The target is the CXXX repeat peptide modification system protein from Clostridium botulinum, possibly just one domain of it.

Target sequence: MEVENLDNLIITESERNKLEEIIEKIASLKNIYNMVKDNSSAIEFNINIESLENEIKEEQASYNEWWDDIYIKYNLDINEKYILMFEECTLKKQKCS

Starting minibinder: MRERATRVAKILELFAQAVAYLLADLNRPDGDGFDSRYVRSISSPEERREIRRRFLAGIRRYFARVLRQ

Backbone model:
Amino acid sequence: MEVENLDNLIITESERNKLEEIIEKIASLKNIYNMVKDNSSAIEFNINIESLENEIKEEQASYNEWWDDIYIKYNLDINEKYILMFEECTLKKQKCS
Amino acid sequence: MRERATRVAKILELFAQAVAYLLADLNRPDGDGFDSRYVRSISSPEERREIRRRFLAGIRRYFARVLRQ
């Protein structure tokens, strides 16, 4: 049944925008990290793997905190996994966990 | 003087490579570029283009910071 939309919850645009910022930072850092692994000369410019790993860990913690806050605010079932539909600002249950 | 121009050129080269990694990842035919479960749960082509722009902006900001050092 494709009616997971009945379990959909609408979050605020501010909440959606915050997650977008976190995801953007993580994705940007991971692309830079993968590039740095192939280019040892990046160290000359204070672009090093350890620093990038720490920045990524910090943003991953922000990502987890965002979801924790959302589960609490919207009283979501901790046994259910949700994804965010960014354009609709809607939380959708994942059917196959 | 020449050393600074060389430094800038090298940093811009690194920036271009990071952008190439992003674009290669995002332009795959099946759309499995990033972990698709939380970035690609959005099926709208317009949202995908916006995510691409935001990722590129993130890389640009990082290298702008590096250039200022």

All structures and binding outcomes here are computed predictions, with no experiments behind them.

Trial 1 made the substitution L14→I in the binder's first helix, where the leucine had packed against the target's M35, N39, A42 and F45. The variant was predicted to bind worse and could not be placed reliably on the target. Isoleucine is just as hydrophobic but branches closer to the backbone, so shape probably mattered here.

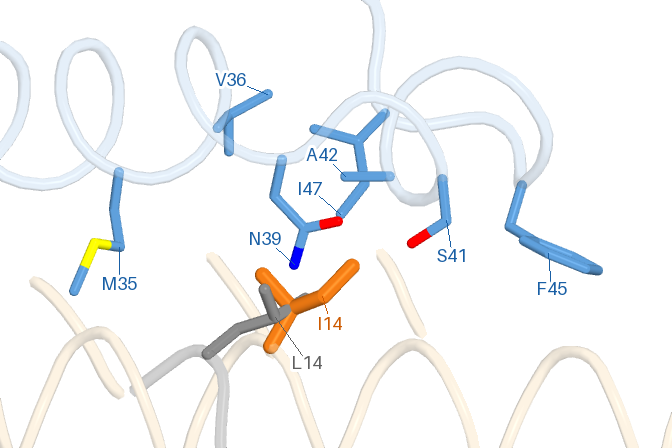
L14→I beside target M35, N39, A42 and F45, with the old side chain in gray, the new one in orange and target residues in blue. Dashes in these pictures mark polar contacts in a single prediction; the text follows the consensus of the predictions, so the two can differ.

Trial 2 combined R7→K, I42→Y and Q69→T. Binder R7 had rested on target F45, I42 had no stable contact, and Q69 only grazed target F45 and N46. Predicted affinity fell. The complex was too uncertain to interpret, and no single substitution could be blamed.

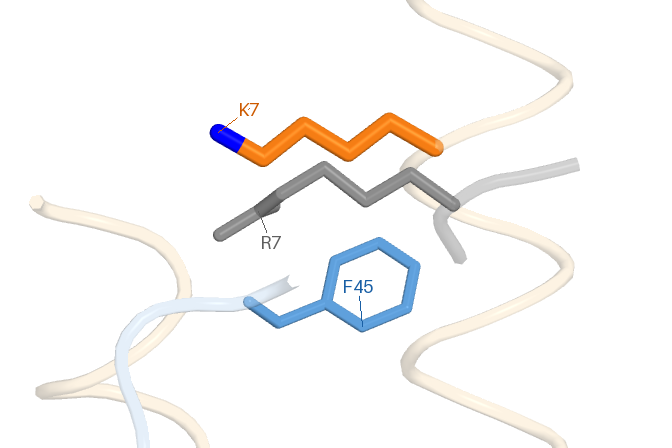
R7→K beside target F45.

Trial 3 tested K10→E, at a first-helix lysine that formed a salt bridge with target E44 and lay against F45. This was expected to reduce affinity. No dependable binding geometry emerged, but putting one carboxylate next to another plausibly turned attraction into repulsion.

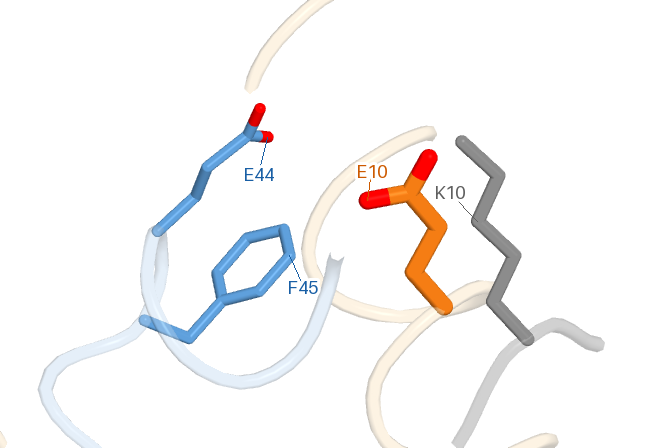
K10→E with target E44 and F45.

Trial 4 introduced Y21→H further along that helix. The tyrosine had packed on target N34 and M35 and hydrogen-bonded to D38. The result was a poorer predicted binder with an uncertain placement. Histidine may have been too short to reach D38 while covering the neighboring residues.

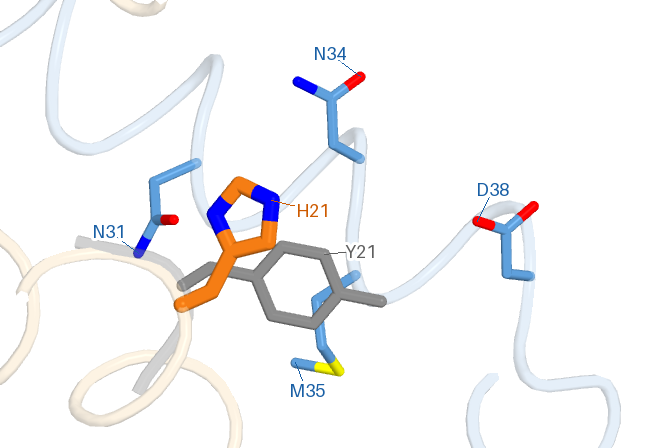
Y21→H near target N31, N34, M35 and D38.

Trial 5 paired A18→L with E47→N. Binder A18 had lightly touched target N31, I32 and M35, while binder E47, in the second helix, sat near the like-charged target E87. The pair was predicted to impair binding severely, and left no trustworthy pose. Removing a repulsion seems harmless, so I suspect leucine crowded the target helix, though neither substitution was tested alone.

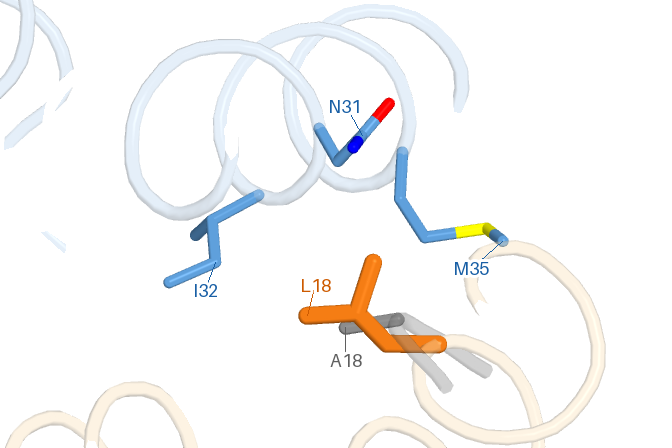
A18→L facing target N31, I32 and M35.

Trial 6 made R37→K and S44→T in the loop between the binder's helices. R37 had only brushed target I83, and S44 had no regular partner. Predicted affinity dropped and the docking became uncertain, which such sparse contacts did not explain.

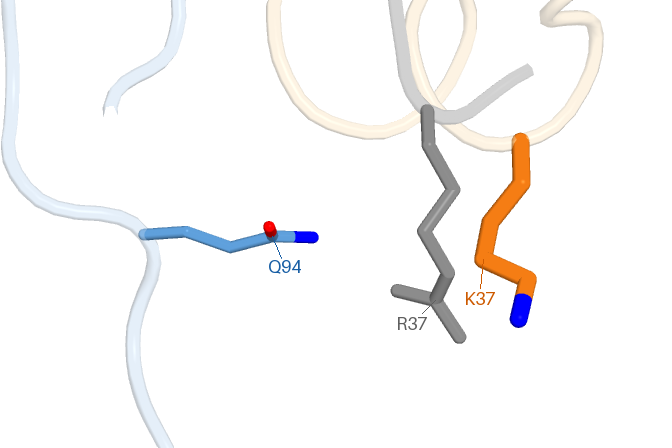
R37→K shown with target Q94.

Trial 7 brought together I11→R, F34→M and I59→Y. Binder I11 had packed on target F45 and I59 on target S28 and I32, while F34 had no consistent contact. This design was predicted to bind far worse, with no credible arrangement of the chains. A charge at one hydrophobic contact or a bulky ring at the other could have been responsible.

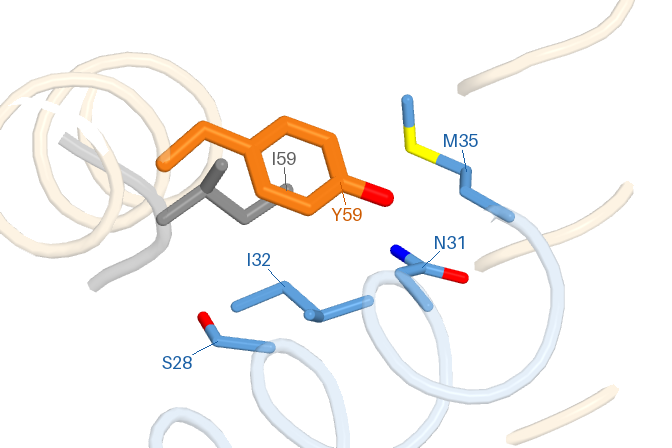
I59→Y against target S28, N31, I32 and M35.

Trial 8 applied Q17→E and R65→Q. Binder Q17 had hydrogen-bonded to target N39, and R65 had formed a salt bridge with target E55. The substitutions were expected to reduce affinity, and the modelled complex was unreliable. Both made the binder more negative against an acidic target, and glutamine could not preserve the salt bridge, so either may have contributed.

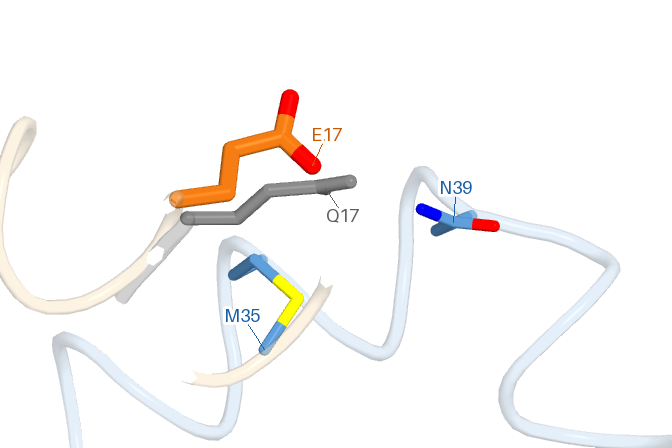
Q17→E next to target M35 and N39.

Trial 9 combined R7→K, F34→P and F55→I. Binder R7 lay on target F45, and F34 had no lasting contact. F55, in the second helix, packed on target E24 and A27 and made a backbone hydrogen bond to S28. Predicted affinity rose, and this design became the parent.

K7 still touched F45, P34 now packed on target Y63, and I55 kept the phenylalanine's contacts while adding packing on S28. In the binder's loop, D35 reached target A27, and Y38 packed on and hydrogen-bonded to target E24. Proline may have steadied the loop, or the smaller isoleucine may have seated the helix better, but their contributions could not be separated.

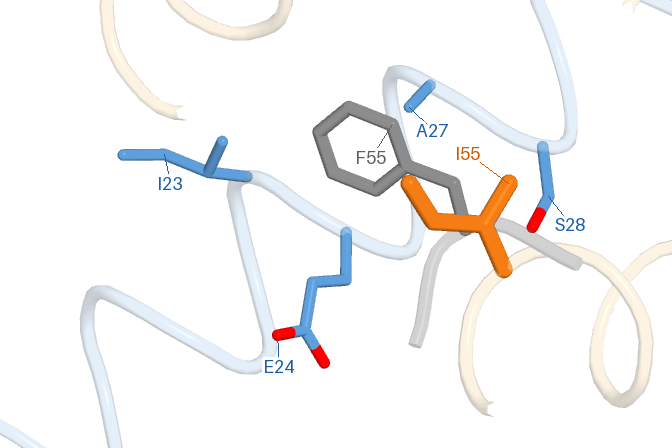
F55→I among target I23, E24, A27 and S28.

Trial 10 tested S41→T at a loop position with no steady hold on the target. It was predicted to improve binding and was carried forward. T41 itself only skimmed target E87, but binder R37 now packed on target W67 and hydrogen-bonded to Y71 and the backbone of Y82. Binder D35 let go of target A27, and Y38 of target E20. The benefit was probably indirect: β-branched threonine favors an extended backbone, which could have aligned the loop with the target's strand.

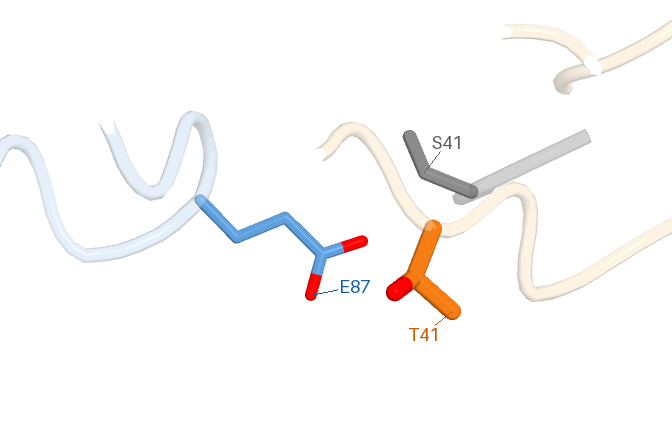
S41→T near target E87, with the old binder superposed on the new pose.

Trial 11 made the neighboring substitution R40→Q. In the parent, this arginine formed salt bridges with target E20 and E24 and packed on F86. Predicted affinity fell sharply. Q40 found no stable partner, and binder R37 lost its contacts with target W67 and Y71 and its backbone hydrogen bond to L84. New helix contacts with target N39 and M35 did not compensate. The long, positive side chain apparently anchored the surrounding loop.

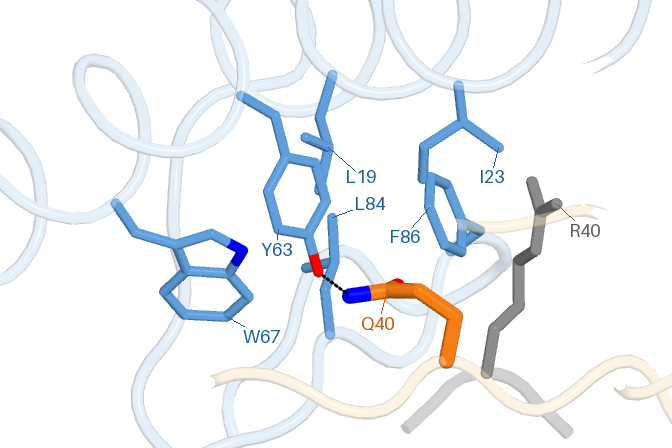
R40→Q with target I23, Y63, W67, L84 and F86, the old binder overlaid on the new pose.

Trial 12 combined Y21→R, R37→E and V39→F. Binder Y21 had packed on target N34, M35 and D38, with a hydrogen bond to D38. R37 had packed on target W67 and K81 and hydrogen-bonded to Y63, Y71, Y82 and L84. V39 had paired backbone to backbone with target L84 and F86 and packed on M85. The variant was a poorer predicted binder.

R21 gained a salt bridge to target D38 and E37 one to target K81, but F39 merely brushed target A27, and binder R40 lost its bridge to target E20. The loop seemed to have left the strand, a loss that the new charge pairs did not offset.

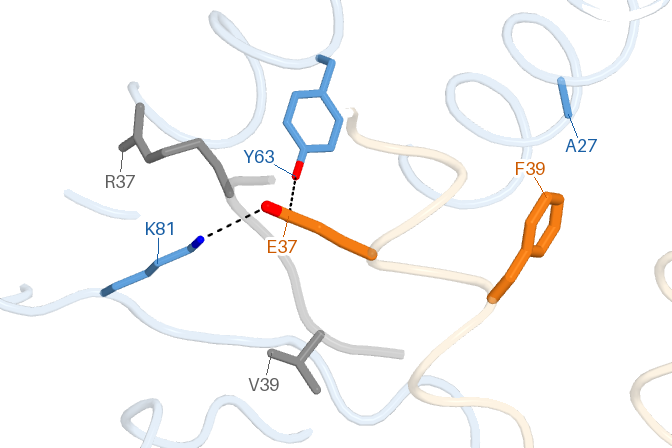
R37→E and V39→F with target A27, Y63 and K81, the old binder superposed on the new pose.

Trial 13 introduced L26→A in the loop and V66→L near the end of the second helix. L26 had no persistent contact, while V66 packed on target I47. The pair was expected to enhance affinity and became the new parent. A26 stayed clear of the target, and L66 only grazed target N46 and I47. Binder L14 picked up target I47 as I11 lost target F45. The helices may have settled differently, but the contacts gave no clear explanation.

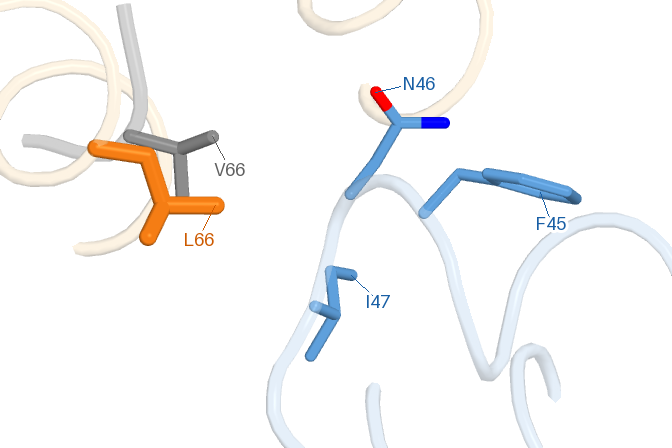
V66→L beside target F45, N46 and I47.

Trial 14 made K10→I, A20→E and D35→P. In this parent, binder K10 and A20 had no steady contacts, and D35 barely reached target Y63. The design was predicted to bind worse. None of the new side chains engaged the target, and the binder shifted. Its I11 gained target F45 and its F15 gained N31 and M35, while L14 lost target I47 and Q17 lost M35 and N39. An effect on the binder's own shape seemed likely, though its source was unclear.

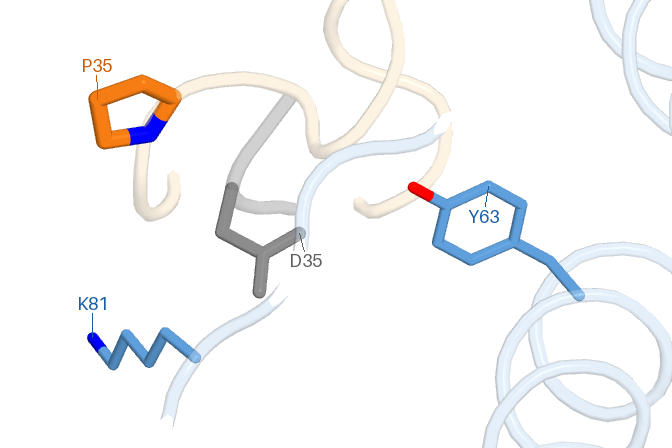
D35→P with target Y63 and K81.

Trial 15 tested Y21→R alone, replacing the tyrosine that lay on target N34, M35 and D38 and hydrogen-bonded to D38. Predicted affinity was essentially unchanged, so the parent was kept. R21 packed on target N31, N34 and M35 and formed a salt bridge with D38. Together with the histidine result, this suggested that the position needed reach and a hydrogen-bond donor more than a ring.

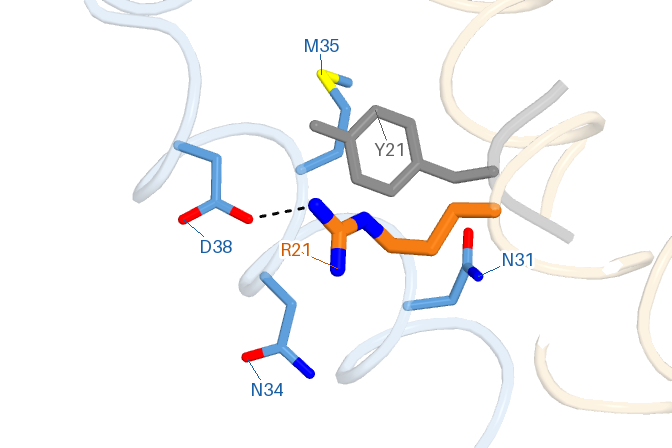
Y21→R alongside target N31, N34, M35 and D38.

Trial 16 made D32→E at a loop residue that lightly touched target I26 and K30. The variant was predicted to bind about as well as the parent and was not adopted. E32 grazed target I23 instead, so the extra methylene apparently just exchanged one marginal contact for another.

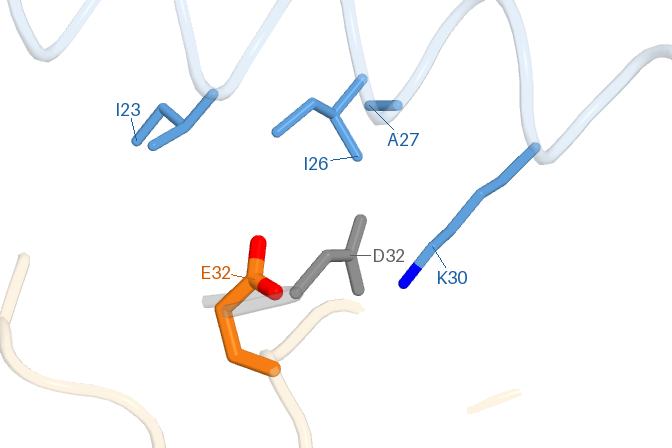
D32→E near target I23, I26, A27 and K30.

Trial 17 paired Y21→R with R37→E. Binder Y21 had held target N34, M35 and D38, while R37 had packed on target W67 and K81 and hydrogen-bonded to Y71, Y82 and L84. The combination was predicted to impair binding. R21 again bridged to D38, but E37 had no stable contact, the binder moved, and its V39 lost the target strand at L84, M85 and F86. Since Y21→R alone had been neutral, R37→E was the likely cause. A short carboxylate can neither lie across W67 as arginine did nor donate its side-chain hydrogen bonds.

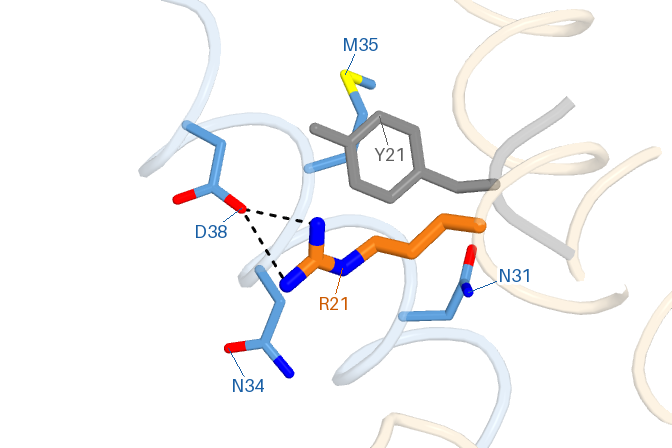
Y21→R with target N31, N34, M35 and D38.

Trial 18 combined D32→F, R40→I and Y62→W. Binder D32 had skimmed target I26 and K30, R40 had bridged to target E20 and E24 and packed on F86, and Y62 had packed on target L29, I32 and L52. The outcome was a much poorer predicted binder.

F32 packed on target I26, I40 on target I23, and W62 traded target L29 for I47. Binder R37 again lost target W67 and Y71, and L14 lost I47. The resemblance to R40→Q pointed toward the missing arginine, although the other two substitutions may have added to the damage.

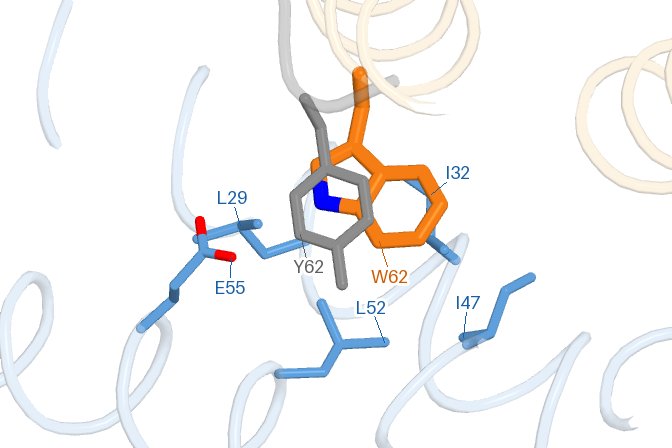
Y62→W among target L29, I32, I47, L52 and E55.

The best design overall came from trial 13 and carried R7→K, L26→A, F34→P, S41→T, F55→I and V66→L. It was predicted to bind far better than the starting design, with a confidently modelled interface.

Final minibinder: MRERATKVAKILELFAQAVAYLLADANRPDGDGPDSRYVRTISSPEERREIRRRILAGIRRYFARLLRQ

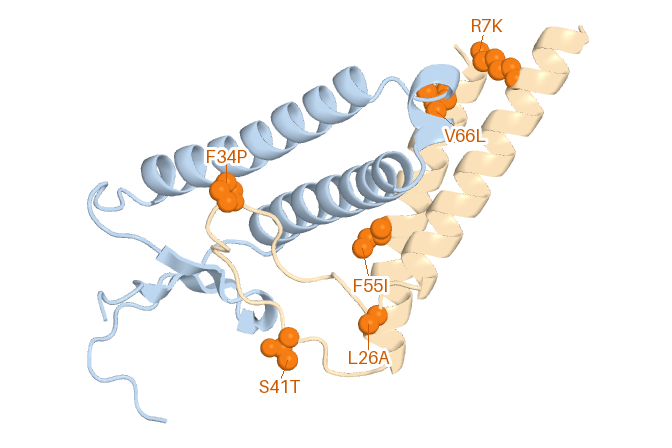
The final complex, with the target in pale blue, the binder in pale orange and side chains that differ from the start as orange spheres.

Against this target, the predictions favored a binder loop lying along the target's strand. Binder V39 supplied backbone pairing with target L84 and F86, flanked by Y38 on target I23, Y63, L84 and F86, and by threonine at 41. The clearest side-chain preferences were for two arginines: R40 for target E20 and E24, and R37 for target W67, Y71 and the Y82 backbone.

On the first helix, the predictions favored leucine at 14 against target A42 and I47, and a long hydrogen-bond donor at 21, either tyrosine or arginine, for target D38. The second helix offered hydrophobic I55, I59, Y62 and F63 to the surface around target A27, S28, L29, I32, I47 and L52. Binder Q17 hydrogen-bonded to target N39, and R54 and R65 paired with target glutamates. None of these second-helix residues, nor Q17, was tested individually.

The predictions argued against removing the positive charge at binder 37 or 40, shortening 21 to histidine, putting isoleucine at 14, or placing an acid opposite target E44. More tentatively, they also disfavored added bulk at binder 18, 39 and 59.